The target is an HMA domain-containing protein from Gammaproteobacteria.

Target sequence: MSNHVVDVTIHLDETLVAHSREGIEDRLRDLEGVVSATSRDHTPHLVLVGYDPEVINSRTILDTVTTTGVHAELVGM

Starting nanobody (VHH), numbered sequentially along the chain: QVKLEESGGGSVQTGGSLRLTCAASGRTSSVNNYGWFRQAPGKEREFVSGINLVYGIEGYADSVKGRFTISRDNAKNTVDLQMNSLKPEDTAIYYCAASLSKEFMPSASAVDYWGQGTQVTVSS

Co-folded model of the target and the binder:
């Protein structure tokens, strides 16, 4: 179970300031099964999410972002 | 029930700065988004920058990131767009926009209220 963390990258269509991305990352980290959510200031369109696929799926992760109204899509599996 | 009034537009040379102000009045307590859009001749109205009060989102179009800054003064009920390092490509009518939706407003179709627009012209 804990050996099966996978990564997904979320692409944000809009350029968000660091504080706004931190809020999104915090919401993602609050999801059961998400172990990490990070973005870097020099690539502000990309949020890297580590998760346990036995607990949560990439669609739920994406929906957590898109329910804010930010346009986003999954890239790289 | 929300009125938006833009000011601060004008003409400036490349590399110059302008500050746009949008004064909001009326039933503003229900507004969850403020933003700026722009429209150049022959083009669609495009998102420039926006603030969502519900999720705490401040966002920018790629074409303006690092040069434009949006800010809100809650006491004055104003939303400003500071535009630095202006380029001829920034020439457009700039519209203040507001939305009642709880979701961030990065597209014109989500806008509930528009201002009348203010012209910004950037010469070479």
């Amino acid at each position: 179970m804990s050996n099966h963390v996978v990564d997904v990258t979320i692409h944000l269509d809009e350029t968000l300031v660091a504080h706004s991305r931190e809020g999104i990352e915090d919401r993602l980290r609050d999801l059961e099964g998400v172990v990490s959510a990070t973005s870097r200031d020099h690539t502000p369109h990309l949020v890297l999410v580590g998760y346990d696929p036995e607990v949560i799926n990439s669609r739920t992760i994406l929906d957590t972002v898109t329910t804010t109204g930010v346009h986003a899509e999954l890239v790289g599996m | 029930q929300v009125k938006l009034e833009e000011s601060g537009g004008g003409s400036v040379q490349t590399g110059g700065s302008l500050r746009l102000t949008c004064a909001a009045s009326g039933r503003t307590s229900s507004v969850n988004n403020y933003g700026w859009f722009r429209q150049a001749p022959g083009k669609e109205r495009e998102f420039v920058s926006g603030i969502n009060l519900v999720y705490g989102i401040e966002g920018y179009a790629d074409s303006v990131k690092g040069r434009f800054t949006i800010s809100r003064d809650n006491a004055k009920n104003t939303v400003d767009l500071q535009m630095n390092s202006l380029k001829p490509e920034d020439t457009a009518i700039y519209y203040c926009a507001a939305s009642l939706s709880k979701e961030f407003m990065p597209s014109a179709s989500a806008v509930d209220y528009w201002g009348q627009g203010t012209q910004v012209t950037v010469s070479s």

Every structure and binding outcome here is computed rather than measured.

The first design makes the edit P106R in the binder's CDR3, where the proline rests against target E14 and H71. The edit is predicted to disfavor binding. Arginine keeps those contacts and adds a salt bridge to E14, so the contacts alone do not explain the loss. The starting sequence remains the template, the best design so far.

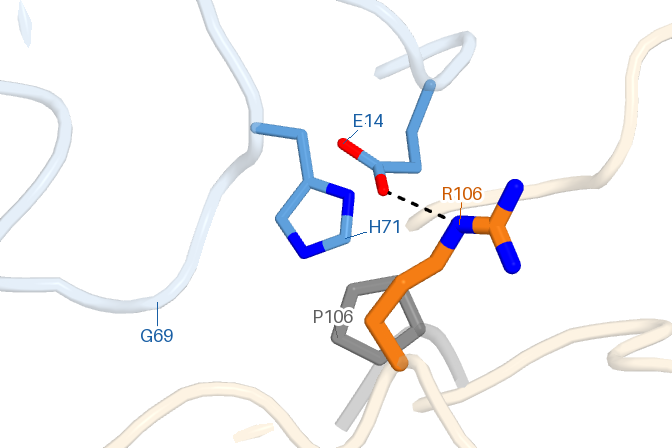
P106R beside target E14, G69 and H71, with the old side chain gray, the new one orange and target residues blue. Here and below, any dashes link polar atoms that lie close in one sampled model; the text follows the consensus of the predictions, so the two can differ.

F104A changes a CDR3 residue that lies against target E14, G69 and V70 and forms a backbone-to-backbone hydrogen bond with T68. Predicted affinity worsens sharply, and the model cannot place the binder reliably. Alanine could still make the backbone bond, so the missing ring is the likely cause.

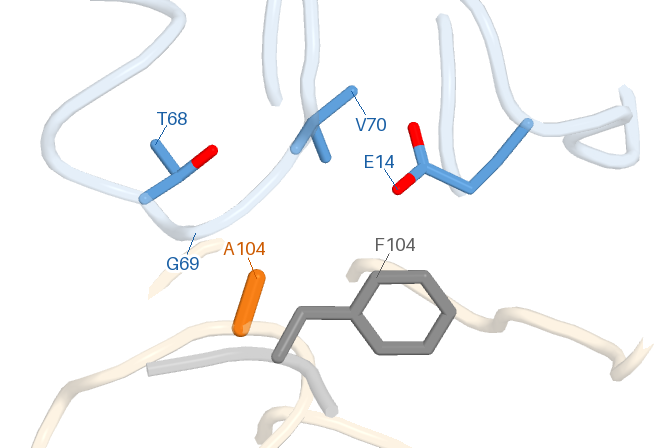
F104A beside target E14, T68, G69 and V70.

E103V, F104M and P106G together alter the CDR3 stretch that covers target T68, G69, V70, E14 and H71. They yield a binder expected to grip far less firmly than the template, with no dependable docking. Losing the ring while loosening the loop with glycine may be responsible, but the edits cannot be separated.

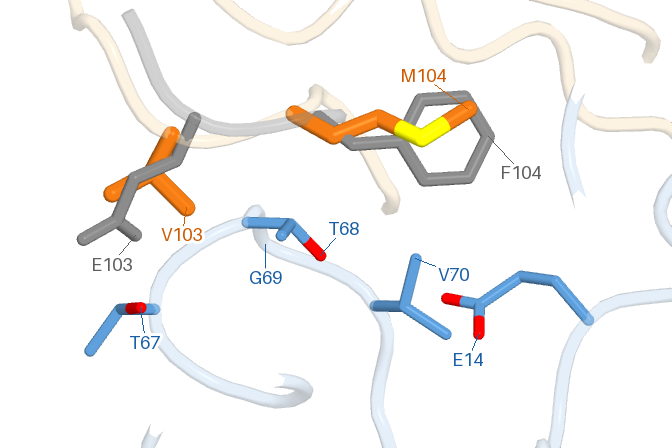
F104M and E103V beside target E14 and T67 to V70.

The next design combines I57V and E58T in CDR2 with P106G. Binder I57 touches target V70 and P106 touches E14 and H71, while E58 lies against V17 and hydrogen-bonds through its backbone to V17 and S20. The predicted effect is strongly negative, and the binding mode becomes uncertain. Threonine's branching next to the backbone might disturb those bonds, though the other edits could matter as much.

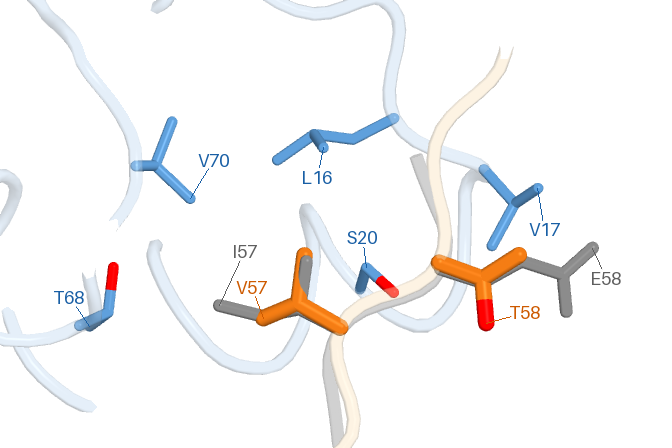
E58T and I57V beside target L16, V17, S20, T68 and V70.

Y55F, E103S and P106R come together next. Binder Y55, in CDR2, leans on target R27 and T68, E103 on T68 and G69, and P106 on E14 and H71. The bottom line is poorer predicted binding. F55 keeps the tyrosine's contacts and R106 again pairs with E14, but the short S103 only grazes T67 to G69. Since P106R loses ground alone, it may account for the result.

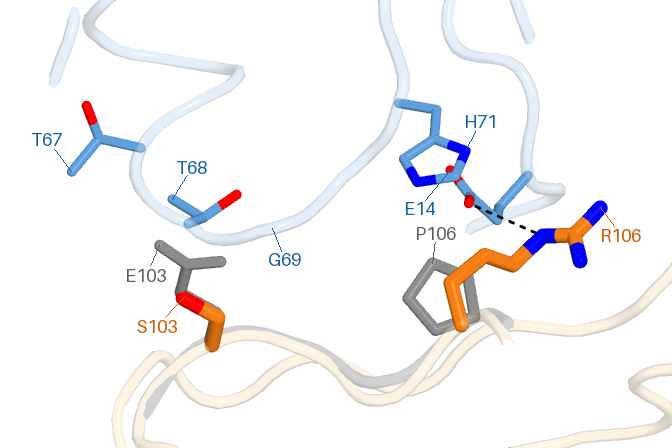
P106R and E103S beside target E14, T67 to G69 and H71.

Y55F and I57V each trim a CDR2 side chain, the first beside target R27 and T68, the second beside V70. This variant is thought to be far less able to bind, and the model finds no convincing complex. The previous design still docks with F55, so suspicion falls on the shorter valine.

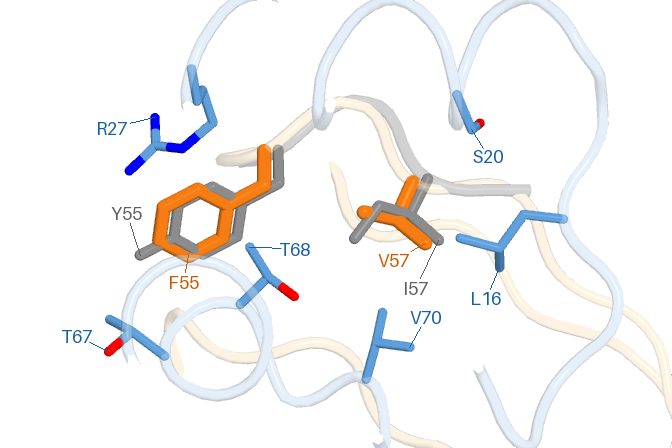
Y55F and I57V beside target L16, S20, R27, T68 and V70.

I57T changes only the isoleucine that meets target V70. It is predicted to disfavor binding heavily, leaving the binder's position unresolved. Threonine is smaller and more polar, and the result suggests that this spot needs isoleucine's hydrophobic bulk and shape.

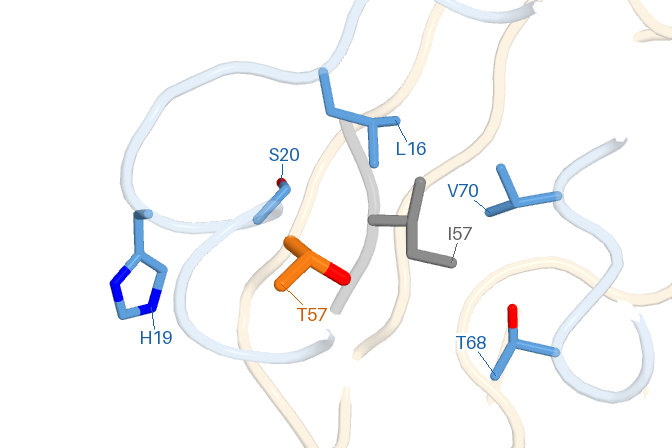
I57T beside target L16, H19, S20, T68 and V70.

G56D adds a side chain to a CDR2 glycine whose backbone hydrogen-bonds to target S20. Predicted affinity improves. Aspartate preserves that bond and makes another to target H19, so a short acceptor within reach of the histidine probably explains the gain. This design becomes the template.

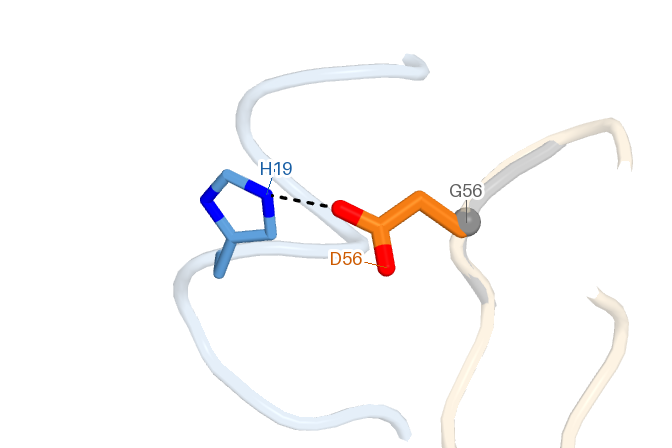
G56D beside target H19.

E58V, G59T and E103H are tried together. Binder E58 bonds to target V17 and S20, G59 just brushes T15 and L16, and E103 contacts T68 and G69. The resulting binder is modelled to grip far less firmly and has no reliable placement. Adjacent branched side chains may distort CDR2 where it follows the target's backbone, but no edit is isolated.

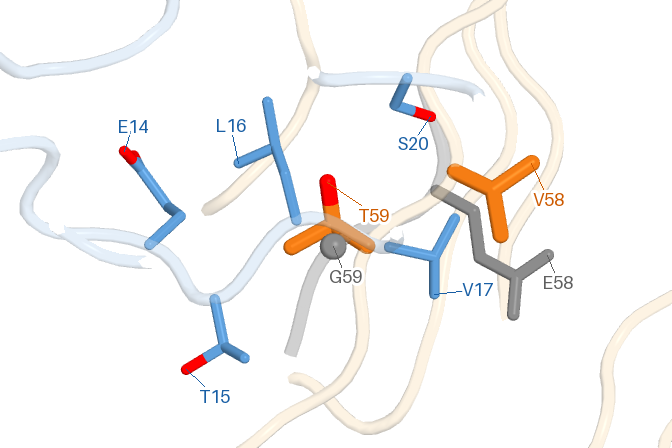
E58V and G59T beside target E14 to V17 and S20.

E58V is then paired with F104N, changing the residue along target V17 and S20 and the ring beside E14, G69 and V70. The computed effect is severely negative, with no trustworthy complex. Removing the ring could be enough, as F104A suggests, so this says little about valine.

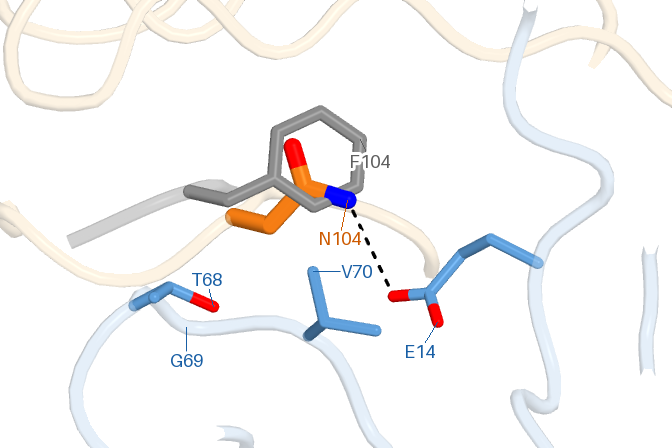
F104N beside target E14, T68, G69 and V70.

F104Y adds a hydroxyl to that same ring beside target E14, G69 and V70. The prediction comes down to poorer binding. Tyrosine retains these contacts and the backbone bond to T68, so the cause is not evident. The site may poorly accommodate the extra length.

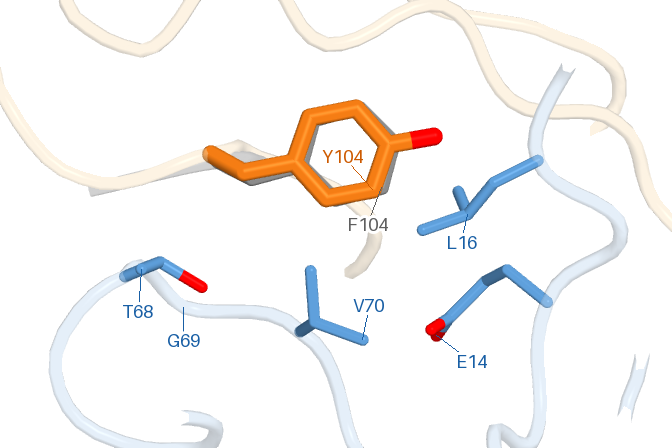
F104Y beside target E14, L16, T68, G69 and V70.

Y55K, D56E and G59F all fall in CDR2, where Y55 meets target R27 and T68, D56 bonds to H19 and S20, and G59 skims T15 and L16. The variant is thought to be much less able to bind, and its docking is uncertain. Lysine would bring positive charge near R27, glutamate might overshoot H19, and phenylalanine might crowd the target's loop. Any of these could contribute.

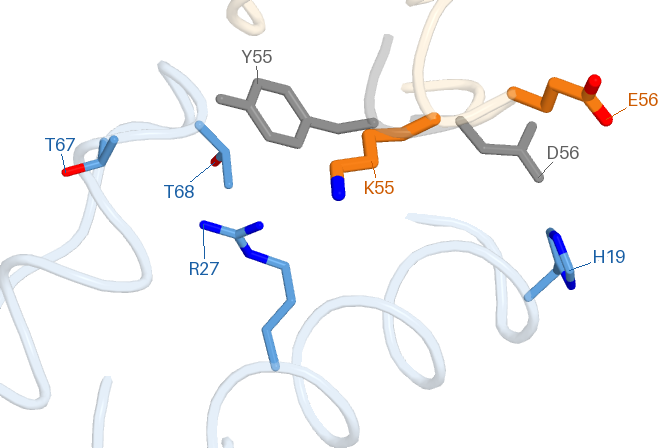
Y55K and D56E, laid onto the earlier design's pose, beside target H19, R27, T67 and T68.

E103R and P106T change the CDR3 residues that touch target T68 and G69, and E14 and H71, respectively. The pair is predicted to favor binding. R103 keeps its neighbors and hydrogen-bonds to the backbone of target T66 and T67, at the end of a helix where exposed carbonyls suit a positive side chain. T106 stays against E14 and hydrogen-bonds to H71, while binder F104 loses contact with V70. Either edit may supply the gain, and both enter the template.

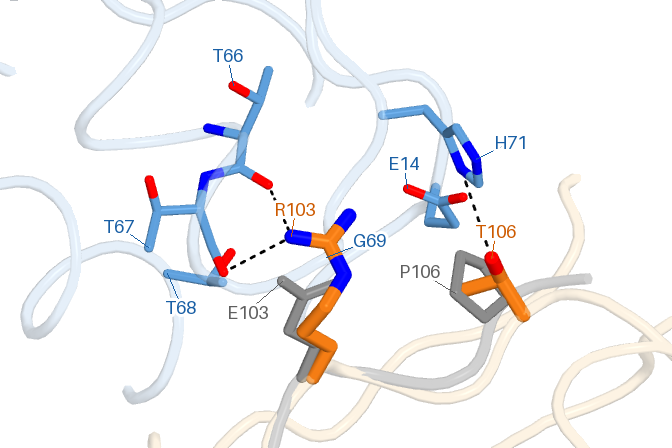
E103R and P106T beside target E14, T66 to G69 and H71.

The next design carries G59S, F104Y and S107Y. Binder G59 lightly meets target T15 and L16, F104 contacts E14, G69 and T68, and S107 in CDR3 has no steady partner. Predicted affinity worsens. S59 touches target L16 and Y107 reaches H71, while binder I57 regains V70 and T106 bonds to E14. However, Y104 loses E14 and R103 no longer rests against T68. F104Y is the likeliest cause, given its result alone.

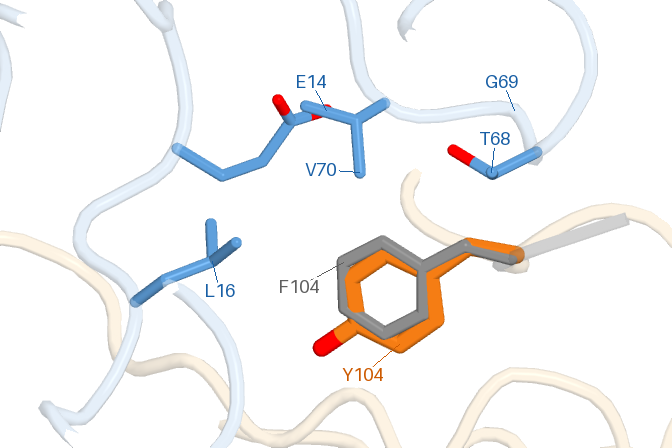
F104Y beside target E14, L16, T68, G69 and V70.

Y55E, R103T and F104Q replace the residues around target T68, which also reach R27, T66, T67, G69 and E14. They yield a binder predicted to hold on far less firmly, without a credible bound arrangement. Both aromatic rings and the arginine go at once, so the blame cannot be assigned.

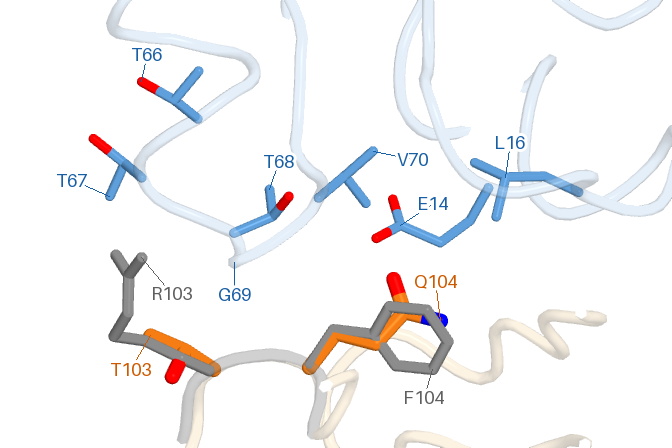
R103T and F104Q, laid onto the earlier design's pose, beside target E14, L16 and T66 to V70.

G59L and R103T change the glycine near target T15 and L16 and the arginine bonded to T66 and T67. The modelled effect is strongly negative, and no clear binding mode emerges. Threonine is probably too short to reach those carbonyls, and leucine may be too bulky for position 59.

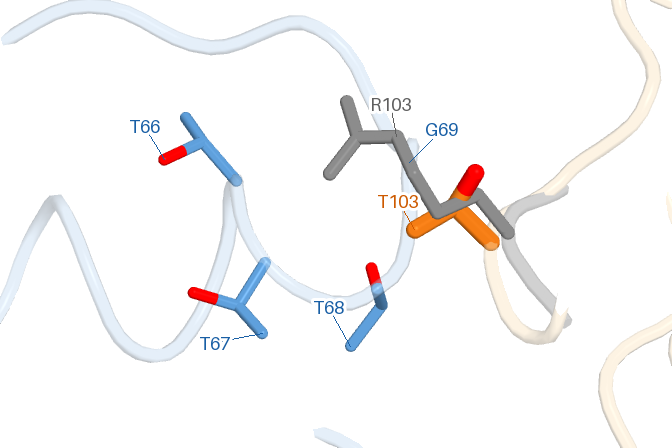
R103T beside target T66 to G69.

F104H swaps the ring that touches target E14 and G69 and whose backbone bonds to T68. On balance, predicted binding is about unchanged. Histidine keeps these contacts and adds a hydrogen bond to E14, which binder framework residue F47 now also touches. A compact, flat ring seems to be what matters, even a polar one. The template keeps F104.

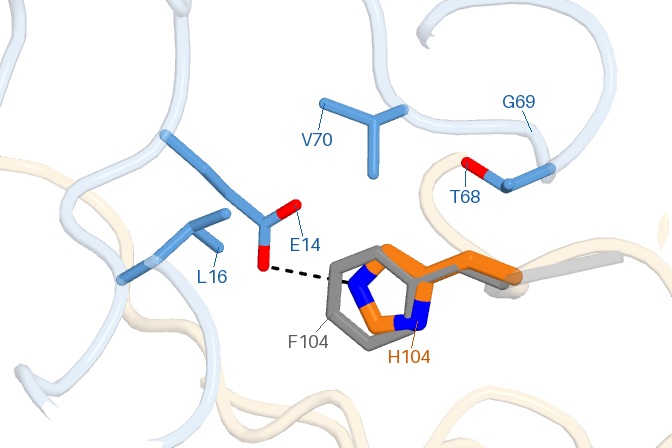
F104H beside target E14, L16, T68, G69 and V70.

G59S and S107Y return, this time with A110D. Binder G59 only grazes target T15 and L16, and neither S107 nor A110, both in CDR3, has a lasting contact. This variant is thought to be better able to bind. S59 hydrogen-bonds to the backbone of target T15, Y107 lies against H71, and D110 still has no steady partner. Binder T106 shifts its hydrogen bond from H71 to E14, and framework D62 loses its bond to H45. The new contacts plausibly help, though no edit is isolated, and all three join the template.

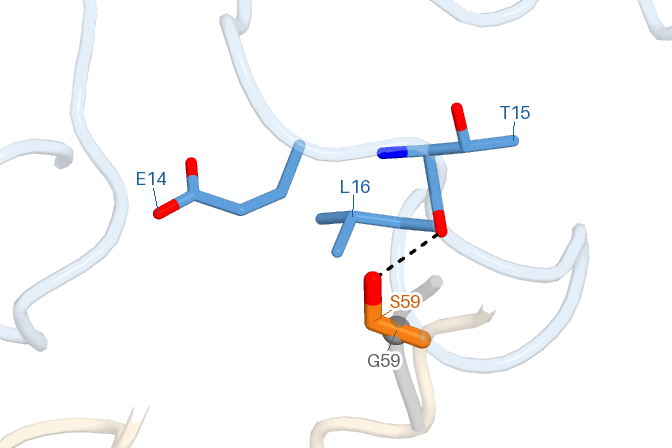
G59S beside target E14, T15 and L16.

I57L, E58N and Y107H come next. Binder I57 now only brushes target L16, S20, T68 and V70, E58 bonds to V17 and S20, and Y107 touches H71. The edits are predicted to disfavor binding greatly, and the model cannot settle on a complex. The cause is unclear, although every design that alters I57 or E58 fares this badly.

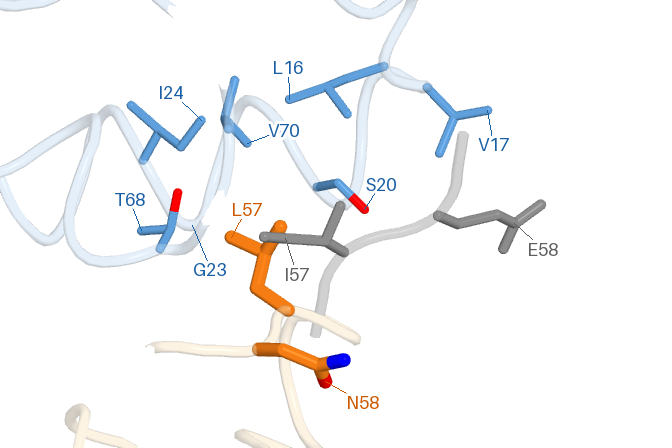
I57L and E58N beside target L16, V17, S20, T68 and V70.

The best design overall carries G56D, G59S, E103R, P106T, S107Y and A110D. It is predicted to bind far better than the starting nanobody, with a confidently modelled interface.

Final sequence: QVKLEESGGGSVQTGGSLRLTCAASGRTSSVNNYGWFRQAPGKEREFVSGINLVYDIESYADSVKGRFTISRDNAKNTVDLQMNSLKPEDTAIYYCAASLSKRFMTYASDVDYWGQGTQVTVSS

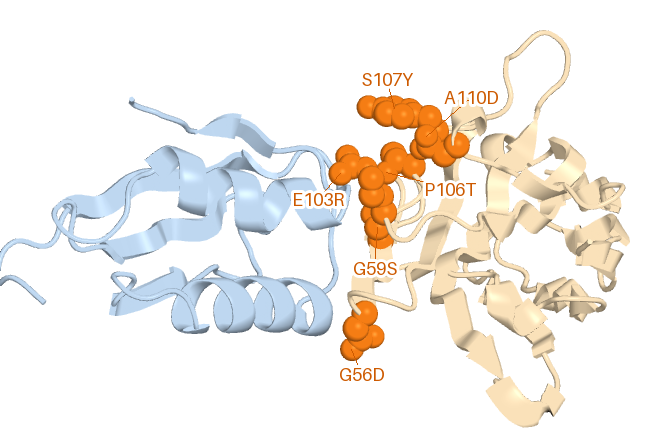
The final complex, with the target pale blue, the binder pale orange and side chains that differ from the start as orange spheres.

The predictions favor a binder that follows the target's T15 to V17 backbone with E58 and framework Y60, while D62 and K65 also meet T15. In CDR2 they favor an aromatic residue at 55 against target R27 and T68, aspartate at 56 for H19, isoleucine at 57, and a small residue at 59, where serine can bond to T15. In CDR3 they favor phenylalanine or histidine at 104, beside target E14 and G69. Arginine at 103 for the T66 and T67 backbone, threonine at 106 for E14 and tyrosine at 107 for H71 also appear to suit, though each is tested only with other edits.

The predictions argue against removing or lengthening the ring at 104, shrinking I57, and placing arginine at 106 despite its salt bridge. Replacing E58 or putting anything larger than serine at 59 also looks unfavorable, on the weaker evidence of combined edits.